Fitting an antibody Fv to urease subunit beta

The site on urease subunit beta from Mycobacterium bovis poses a problem of mixed chemistry. Its strands and loops place hydrophobic side chains beside an arginine and an aspartate, so a binder must cover nonpolar surface while compensating any charged or backbone group that it takes away from water. All structures and outcomes here are a prediction model's expectations, not measurements, and real binding may differ.

The target sequence is: MIPGEIFYGSGDIEMNAAALSRLQMRIINAGDRPVQVGSHVHLPQANRALSFDRATAHGYRLDIPAATAVRFEPGIPQIVGLVPLGGRREVPGLTLNPPGRLDR

The starting Fv is: VH: QVQLQQSGPRLVRPSQTLSLTCAISGDSVSSRSAVWSWIRQSPSRGLEWLGRTYYRGTWQNDYAVSVKSRITVNPDTSRNQFTLQLNSVTPEDTALYYCARSGNPFLVNAIYAFEYWGQGTLVTVSS VL: QSALTQPASVSGSPGQSITISCTGTSSDPGLLQLVNWYQQHPDKAPKVLLYEVSKRPSGVSSRFSGSKSGNTASLTISGLQAEDQADYHCSSDKNFKTWVFGGGTKLTVL

The predicted pose of the binder on its target:
């Protein structure tokens, strides 16, 4: 009855809509070297060594603080949160210089 | 709710092709959330995953190394089903065959485990 | 095949806790990241108990818990009951390409 379909055990909250907008994705680095992906990268453009559902990730970026990155170690799956790419998470105009590891 | 209904012959002669069908209700074979597998079980080898088909913008297949040269798993979107074909069978292919659904491994809100199973089809390979 | 190793059998008395191990190879550190556990009663399809090591689907008793340490995943059944007598299988997906199953463990409730 309550298990599985209930995030907080109540059906009258907006949690289900918010949970659907917060896409989670499992990514594996199929390459042999670590890969970093910065907070502003359009996720389907991330390094080709990363395996994930790029079609579902279209229009998304990592749900991490601005000017941060996630490091993907070879062969180890990692779960990441995704948010829509856009002006909602604006980077302050000052210092965001991601490493040269971001791919197009 | 997802349900899987299997059909196909229960007796197959050696060297022939084993063909099974898994009809899907409560979901679409082309759902981007789903992965469709065939699994068999025998007393000597236990549970053995054979292969899968799934849609991610194009159709994808993965097969177990032990059967890769003989197996095909195909979707049929018009009938909302998927099939197993296993060529050149021998008595060692005698087993209880299951179809099963699991979630998309890249979407963590899906359950990436075999949550839904067909009823099973005991296939005997014998002359 | 032998990528996941389980004991052939375990036993326990009603009310006790038991643990079933599932050991992977040391050469594949990712193998145990997404371990699943299945319960199978005679003449029935397997039923998923746990996925991703320790997550329970809805409807699965909290008496079933999972953990992983080093190269071994474990299923723990607390408060053992007669209906827990069944076969138990671990499985995992290798590189998101192929599934493997352990050999299975027969649990006897004494």

HC and LC mark the binder's heavy and light chains, and numbering runs sequentially along each chain. At the start, in CDR-H3, HC N104 hydrogen-bonds to target D53, HC P105 and HC F106 make backbone hydrogen bonds to target R26, and HC V108 rests against target Q24 and I79. LC E52 forms a salt bridge with target R26, which LC F96 also covers. Each mutant is built on the best design so far, called the working design, and compared with it.

Q: Judge the HC F106->Y + LC G30->L mutant: does predicted binding to the target drop?

A: Yes, it drops. HC F106 lies against target F52 and D53 and pairs its backbone with that of target R26, while LC G30 in CDR-L1 only grazes target G75. The mutant cannot be placed on the target with confidence, so its contacts are unknown. Either the added hydroxyl or the bulk replacing glycine could be responsible, and neither replacement is kept.

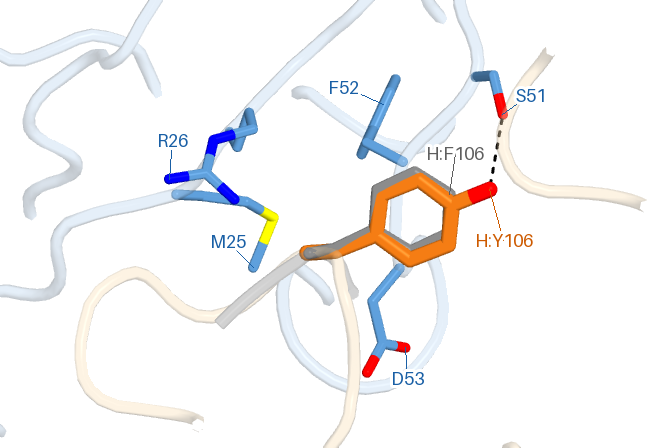
HC F106->Y near target R26, F52 and D53, with the old binder overlaid on the new pose, the old side chain gray, the new one orange and target residues blue. Here and below, any dashes link polar atoms that lie close in one sampled model; the text goes by what most predictions agree on, which may be fewer bonds.

Q: I'm curious: is LC F96->L expected to leave the target bound more firmly than the working design does?

A: Yes, more firmly. The CDR-L3 phenylalanine touches target R26, I28 and P77. Leucine keeps the first two contacts, and LC Q33 gains one with target I76. A smaller, branched side chain may fit more comfortably between the isoleucine and the arginine's hydrocarbon stem. The replacement is carried forward.

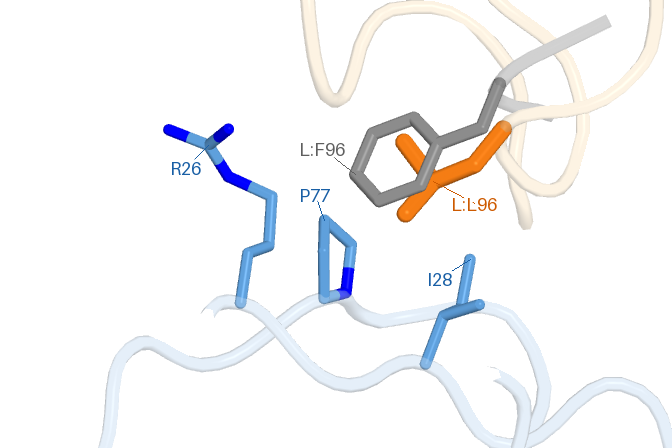
LC F96->L beside target R26, I28 and P77.

Q: Does the HC A110->R + LC N95->L mutant hold on to the target more tightly?

A: Seemingly yes, and by a large predicted margin. HC position 110 in CDR-H3 has no stable target contact before or after. In CDR-L3, LC N95 touches target I28, whereas leucine also reaches target A30. LC L34 now meets target R26, while contacts from HC V108 to target M25 and LC Q33 to target I76 disappear. Matching a nonpolar side chain to a nonpolar patch plausibly helps, though the pair does not isolate that effect. Both replacements join the working design.

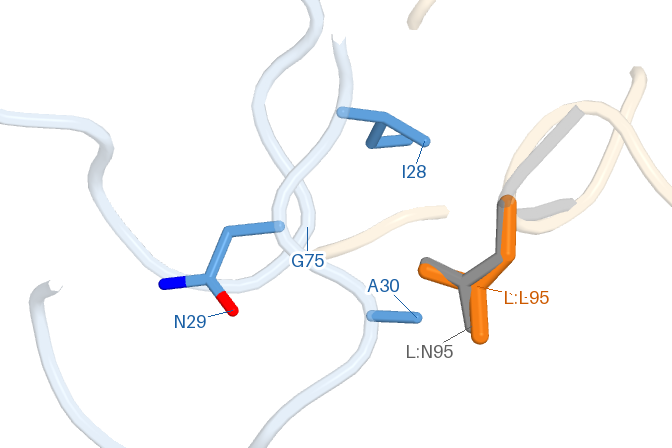
LC N95->L near target I28, N29 and A30, with the old binder overlaid on the new pose.

Q: Is it true that HC R56->F + HC F106->L would leave binding unaffected?

A: No, predicted binding would drop sharply. HC R56 in CDR-H2 only brushes target D53 and A55, and its replacement settles against that aspartate. Leucine at HC 106 retains target F52 but loses target S51, D53 and the backbone bond to R26. The pose shifts, breaking the hydrogen bond from HC N104 to target D53 and parting HC V108 from target I79. New bonds from HC R32 to target D53 and T56 evidently do not compensate. Loss of the flat ring at HC 106 is a likely contributor, and the pair is dropped.

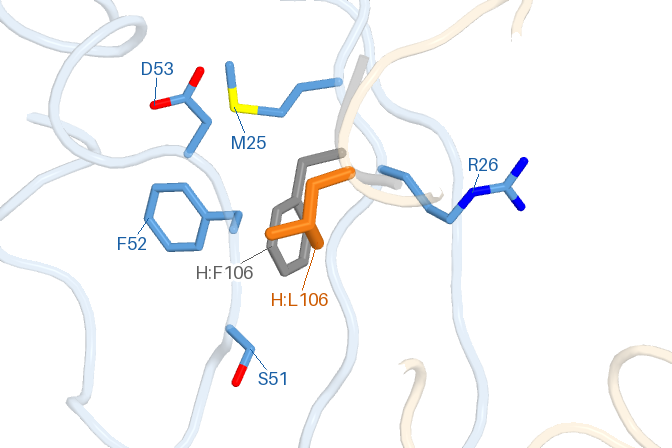
HC F106->L with target R26, S51, F52 and D53.

Q: Judge the HC R32->K mutant: does modelled binding drop?

A: No, it holds about steady. Neither positively charged side chain makes a lasting target contact from this CDR-H1 position. LC L34 loses its contact with target R26, apparently at little cost. The working design keeps arginine.

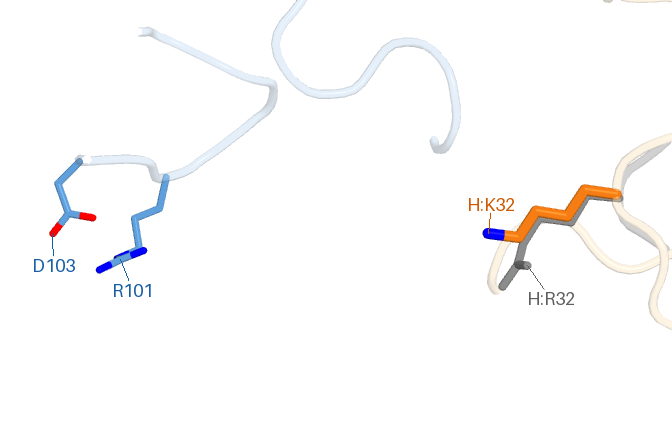
HC R32->K with target R101 and D103.

Q: I would appreciate your insight: does HC P105->Y leave the target more firmly bound in the prediction?

A: No, less firmly. Tyrosine preserves the proline's backbone hydrogen bond and adds packing against target R26. However, the pose moves, separating LC Q33 from target P77, LC L34 from target R26 and LC L95 from target I28. Proline's rigidity may hold CDR-H3 in a shape that lets both chains engage at once, so a local gain comes at a wider cost. Proline stays.

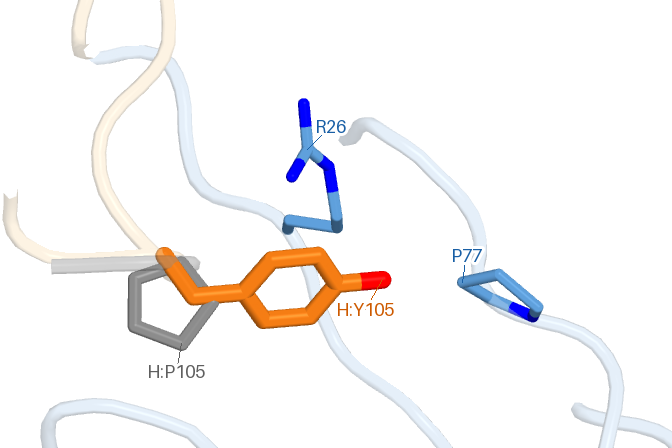
HC P105->Y beside target R26 and P77.

Q: Does the HC F106->M mutant hold on to the target more tightly?

A: Seemingly not; its predicted grip loosens greatly. Methionine still touches target S51 and F52, but loses the packing on target D53 and the backbone bond to target R26. The bond from HC N104 to target D53 also goes, and new contacts with target M25, I76 and P77 do not make up the difference. This lone replacement shows that HC F106 matters, perhaps because a rigid ring braces the nearby hydrogen bonds as a flexible chain cannot. Phenylalanine is retained.

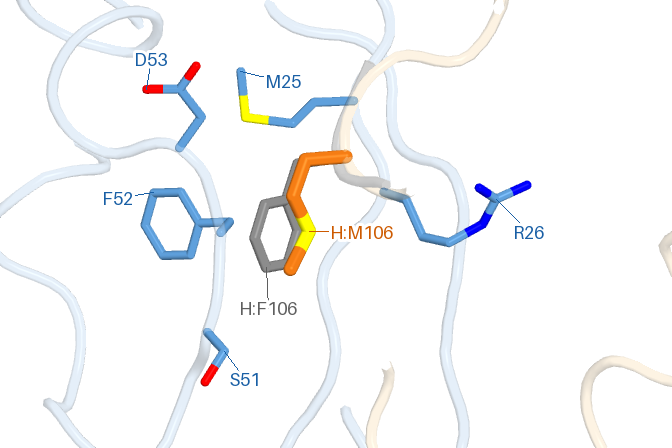
HC F106->M with target R26, S51, F52 and D53.

Q: Is it true that HC N109->D would leave binding unaffected?

A: No, computed binding would rise slightly. This CDR-H3 position has no stable target contact in either form, and LC L95 loses its contact with target A30, so the contacts do not explain the gain. Aspartate adds a negative charge with little change in shape, which might act indirectly. It enters the working design.

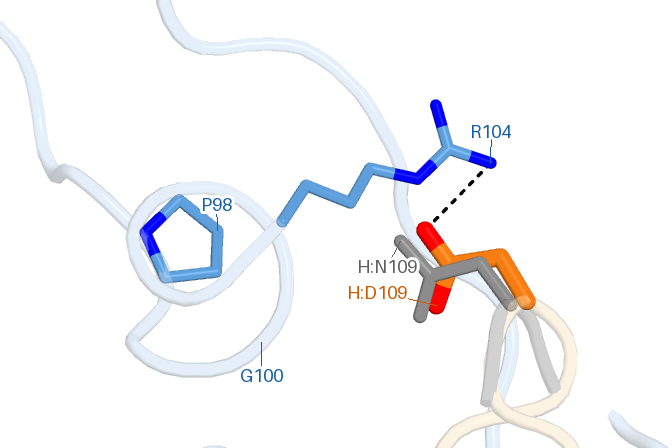
HC N109->D with target P98, G100 and R104.

Q: Judge the HC S33->L + LC L95->N mutant: is binding expected to drop?

A: Yes, it is expected to drop. HC position 33 in CDR-H1 has no lasting target contact with either residue. The restored LC N95 touches target I28 as leucine does, and LC Q33 gains a contact with target I76. A polar amide is probably a poorer partner for isoleucine, which agrees with the earlier gain when leucine arrives, but an indirect cost from HC L33 remains possible. Neither replacement is kept.

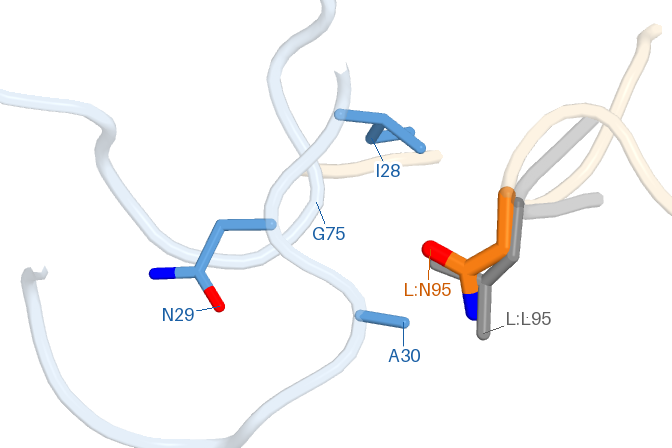
LC L95->N near target I28, N29 and A30.

Q: I'm curious whether HC F106->W + HC R110->D is predicted to bind the target more firmly than the working design. Is it?

A: No, far less firmly. Tryptophan keeps the backbone bond to target R26 and the packing on target F52 and D53, but loses target S51. HC N104 again loses its bond to target D53, although HC R56 gains one to target T56. HC position 110 still makes no stable contact. The larger ring may disturb the loop's fit, though the charge reversal could also contribute. The working design stands.

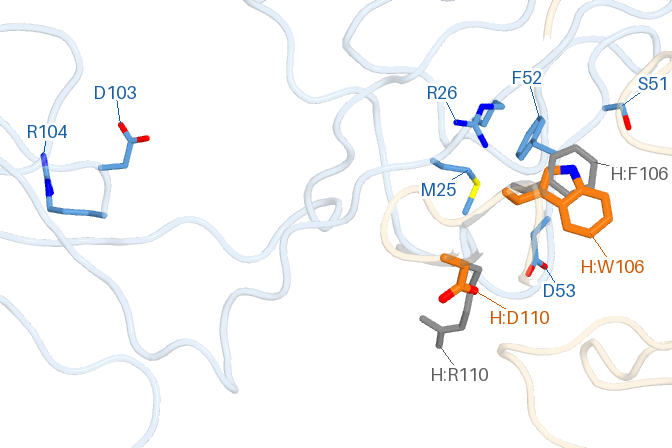
HC F106->W + HC R110->D with target R26, S51, F52, D53, D103 and R104.

Q: Does the HC R32->N + LC E52->R mutant hold on to the target more tightly?

A: Seemingly not; its modelled grip is much looser. HC position 32 merely trades a glancing contact with target A55 for similar ones with target D53 and T56. In CDR-L2, the salt bridge from LC E52 to target R26 gives way to two positive charges close together. Turning attraction into repulsion is the likeliest cause, though it is not tested alone. Both replacements are discarded.

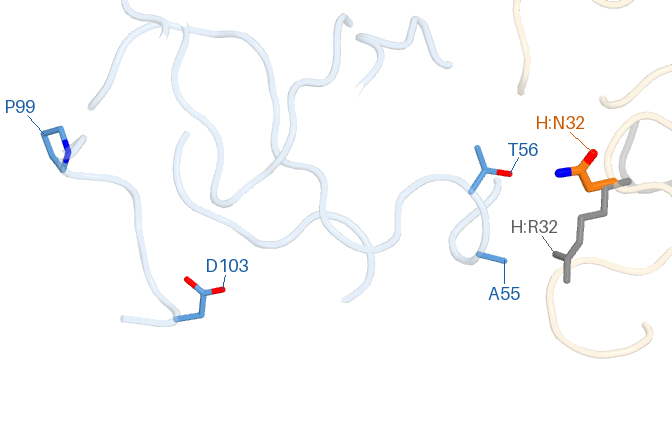
HC R32->N with target A55, T56, P99 and D103.

Q: Is it true that HC F106->M + LC L95->D would leave binding unaffected?

A: No, predicted binding would fall steeply. In the working design, HC F106 engages target R26, S51, F52 and D53, and LC L95 covers target I28. The mutant yields no reliable pose to compare. Methionine is already very costly alone, and a carboxylate beside isoleucine may add a penalty for shedding water. Neither is carried forward.

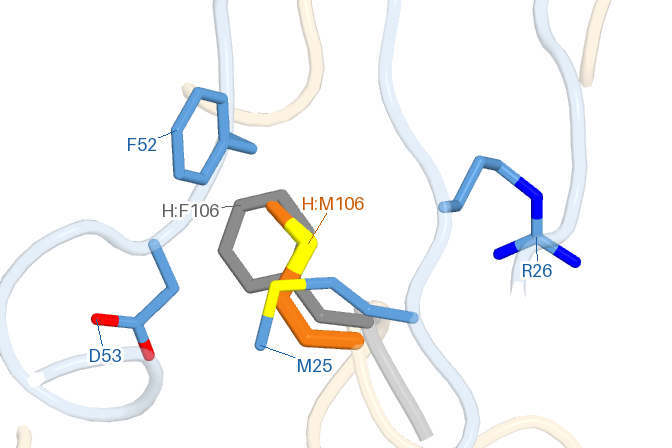
HC F106->M near target R26, F52 and D53, with the old binder overlaid on the new pose.

Q: Judge the HC R32->Y + HC V108->Q mutant: does computed binding drop?

A: Yes, it drops a long way. Tyrosine makes fuller contact with target A55 than arginine does. HC V108, however, spans target Q24, M25, R26 and I79, and glutamine keeps only the first and last. Compact, nonpolar valine probably suits this strand surface better than a long polar chain, although tyrosine may share the blame. The pair is set aside.

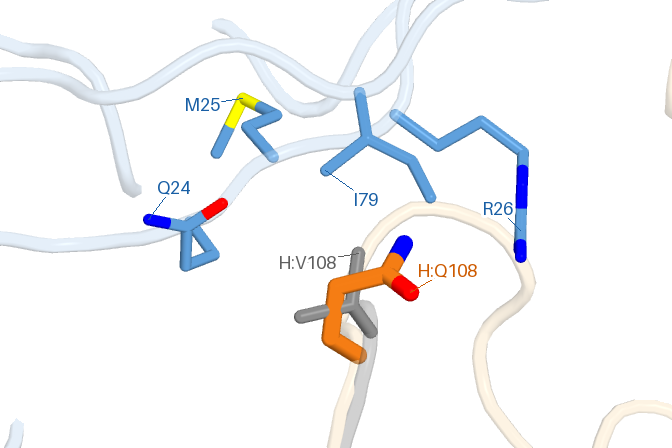
HC V108->Q beside target Q24, M25, R26 and I79.

Q: I would welcome your view: does HC R110->E leave the target more firmly bound in the model?

A: No, about as firmly. Neither residue holds a stable target contact, and LC L95 regains target A30 without clear benefit. Tolerance of this charge reversal suggests that the large changes in the earlier pairs involving HC 110 owe more to LC N95->L and HC F106->W. Arginine remains.

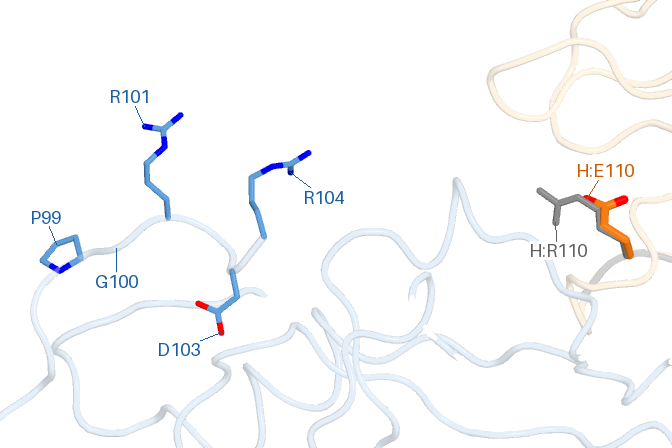
HC R110->E with target R101, D103 and R104.

Q: Does the HC G57->S mutant hold on to the target more tightly?

A: Seemingly not; its predicted grip stays similar. The CDR-H2 glycine has no lasting target contact, and serine only skims target A55, probably too lightly to matter. LC L95 again picks up target A30. The replacement is not adopted.

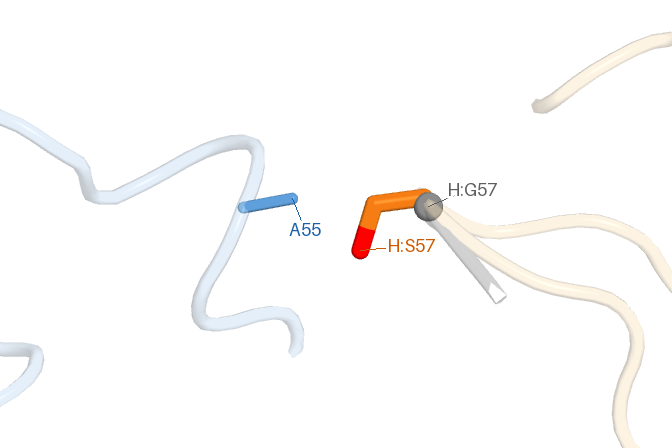
HC G57->S beside target A55.

The best design overall carries HC N109->D + HC A110->R + LC N95->L + LC F96->L. It is predicted to bind far better than the start, and its interface is modelled with moderate confidence.

Its sequence is: VH: QVQLQQSGPRLVRPSQTLSLTCAISGDSVSSRSAVWSWIRQSPSRGLEWLGRTYYRGTWQNDYAVSVKSRITVNPDTSRNQFTLQLNSVTPEDTALYYCARSGNPFLVDRIYAFEYWGQGTLVTVSS VL: QSALTQPASVSGSPGQSITISCTGTSSDPGLLQLVNWYQQHPDKAPKVLLYEVSKRPSGVSSRFSGSKSGNTASLTISGLQAEDQADYHCSSDKLLKTWVFGGGTKLTVL

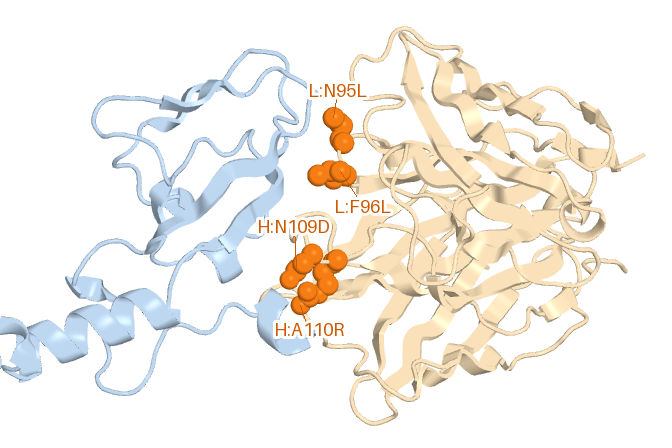
The whole final complex, with the target pale blue, the binder pale orange and side chains that differ from the start as orange spheres.

The predictions favor a binder organized around target R26 and D53. Target R26 takes a negative partner at LC E52 and backbone hydrogen bonds from HC P105 and HC F106. Target D53 takes a hydrogen bond from HC N104 and, in the final model, a salt bridge from HC R56. Around these bonds, the preferred side chains are nonpolar and closely sized: phenylalanine at HC 106 against target S51, F52 and D53, valine at HC 108 on the strands, and leucines at LC 95 and LC 96 over target I28. Away from the contacts, aspartate is slightly favored at HC 109, and HC 110 accepts either charge.

The predictions argue against replacing HC F106, since every mutant that does so fares worse, and against trading HC P105 for a bulky ring. With less certainty, because the evidence comes from paired replacements, they also disfavor a positive charge at LC 52 and polar side chains at HC 108 or LC 95.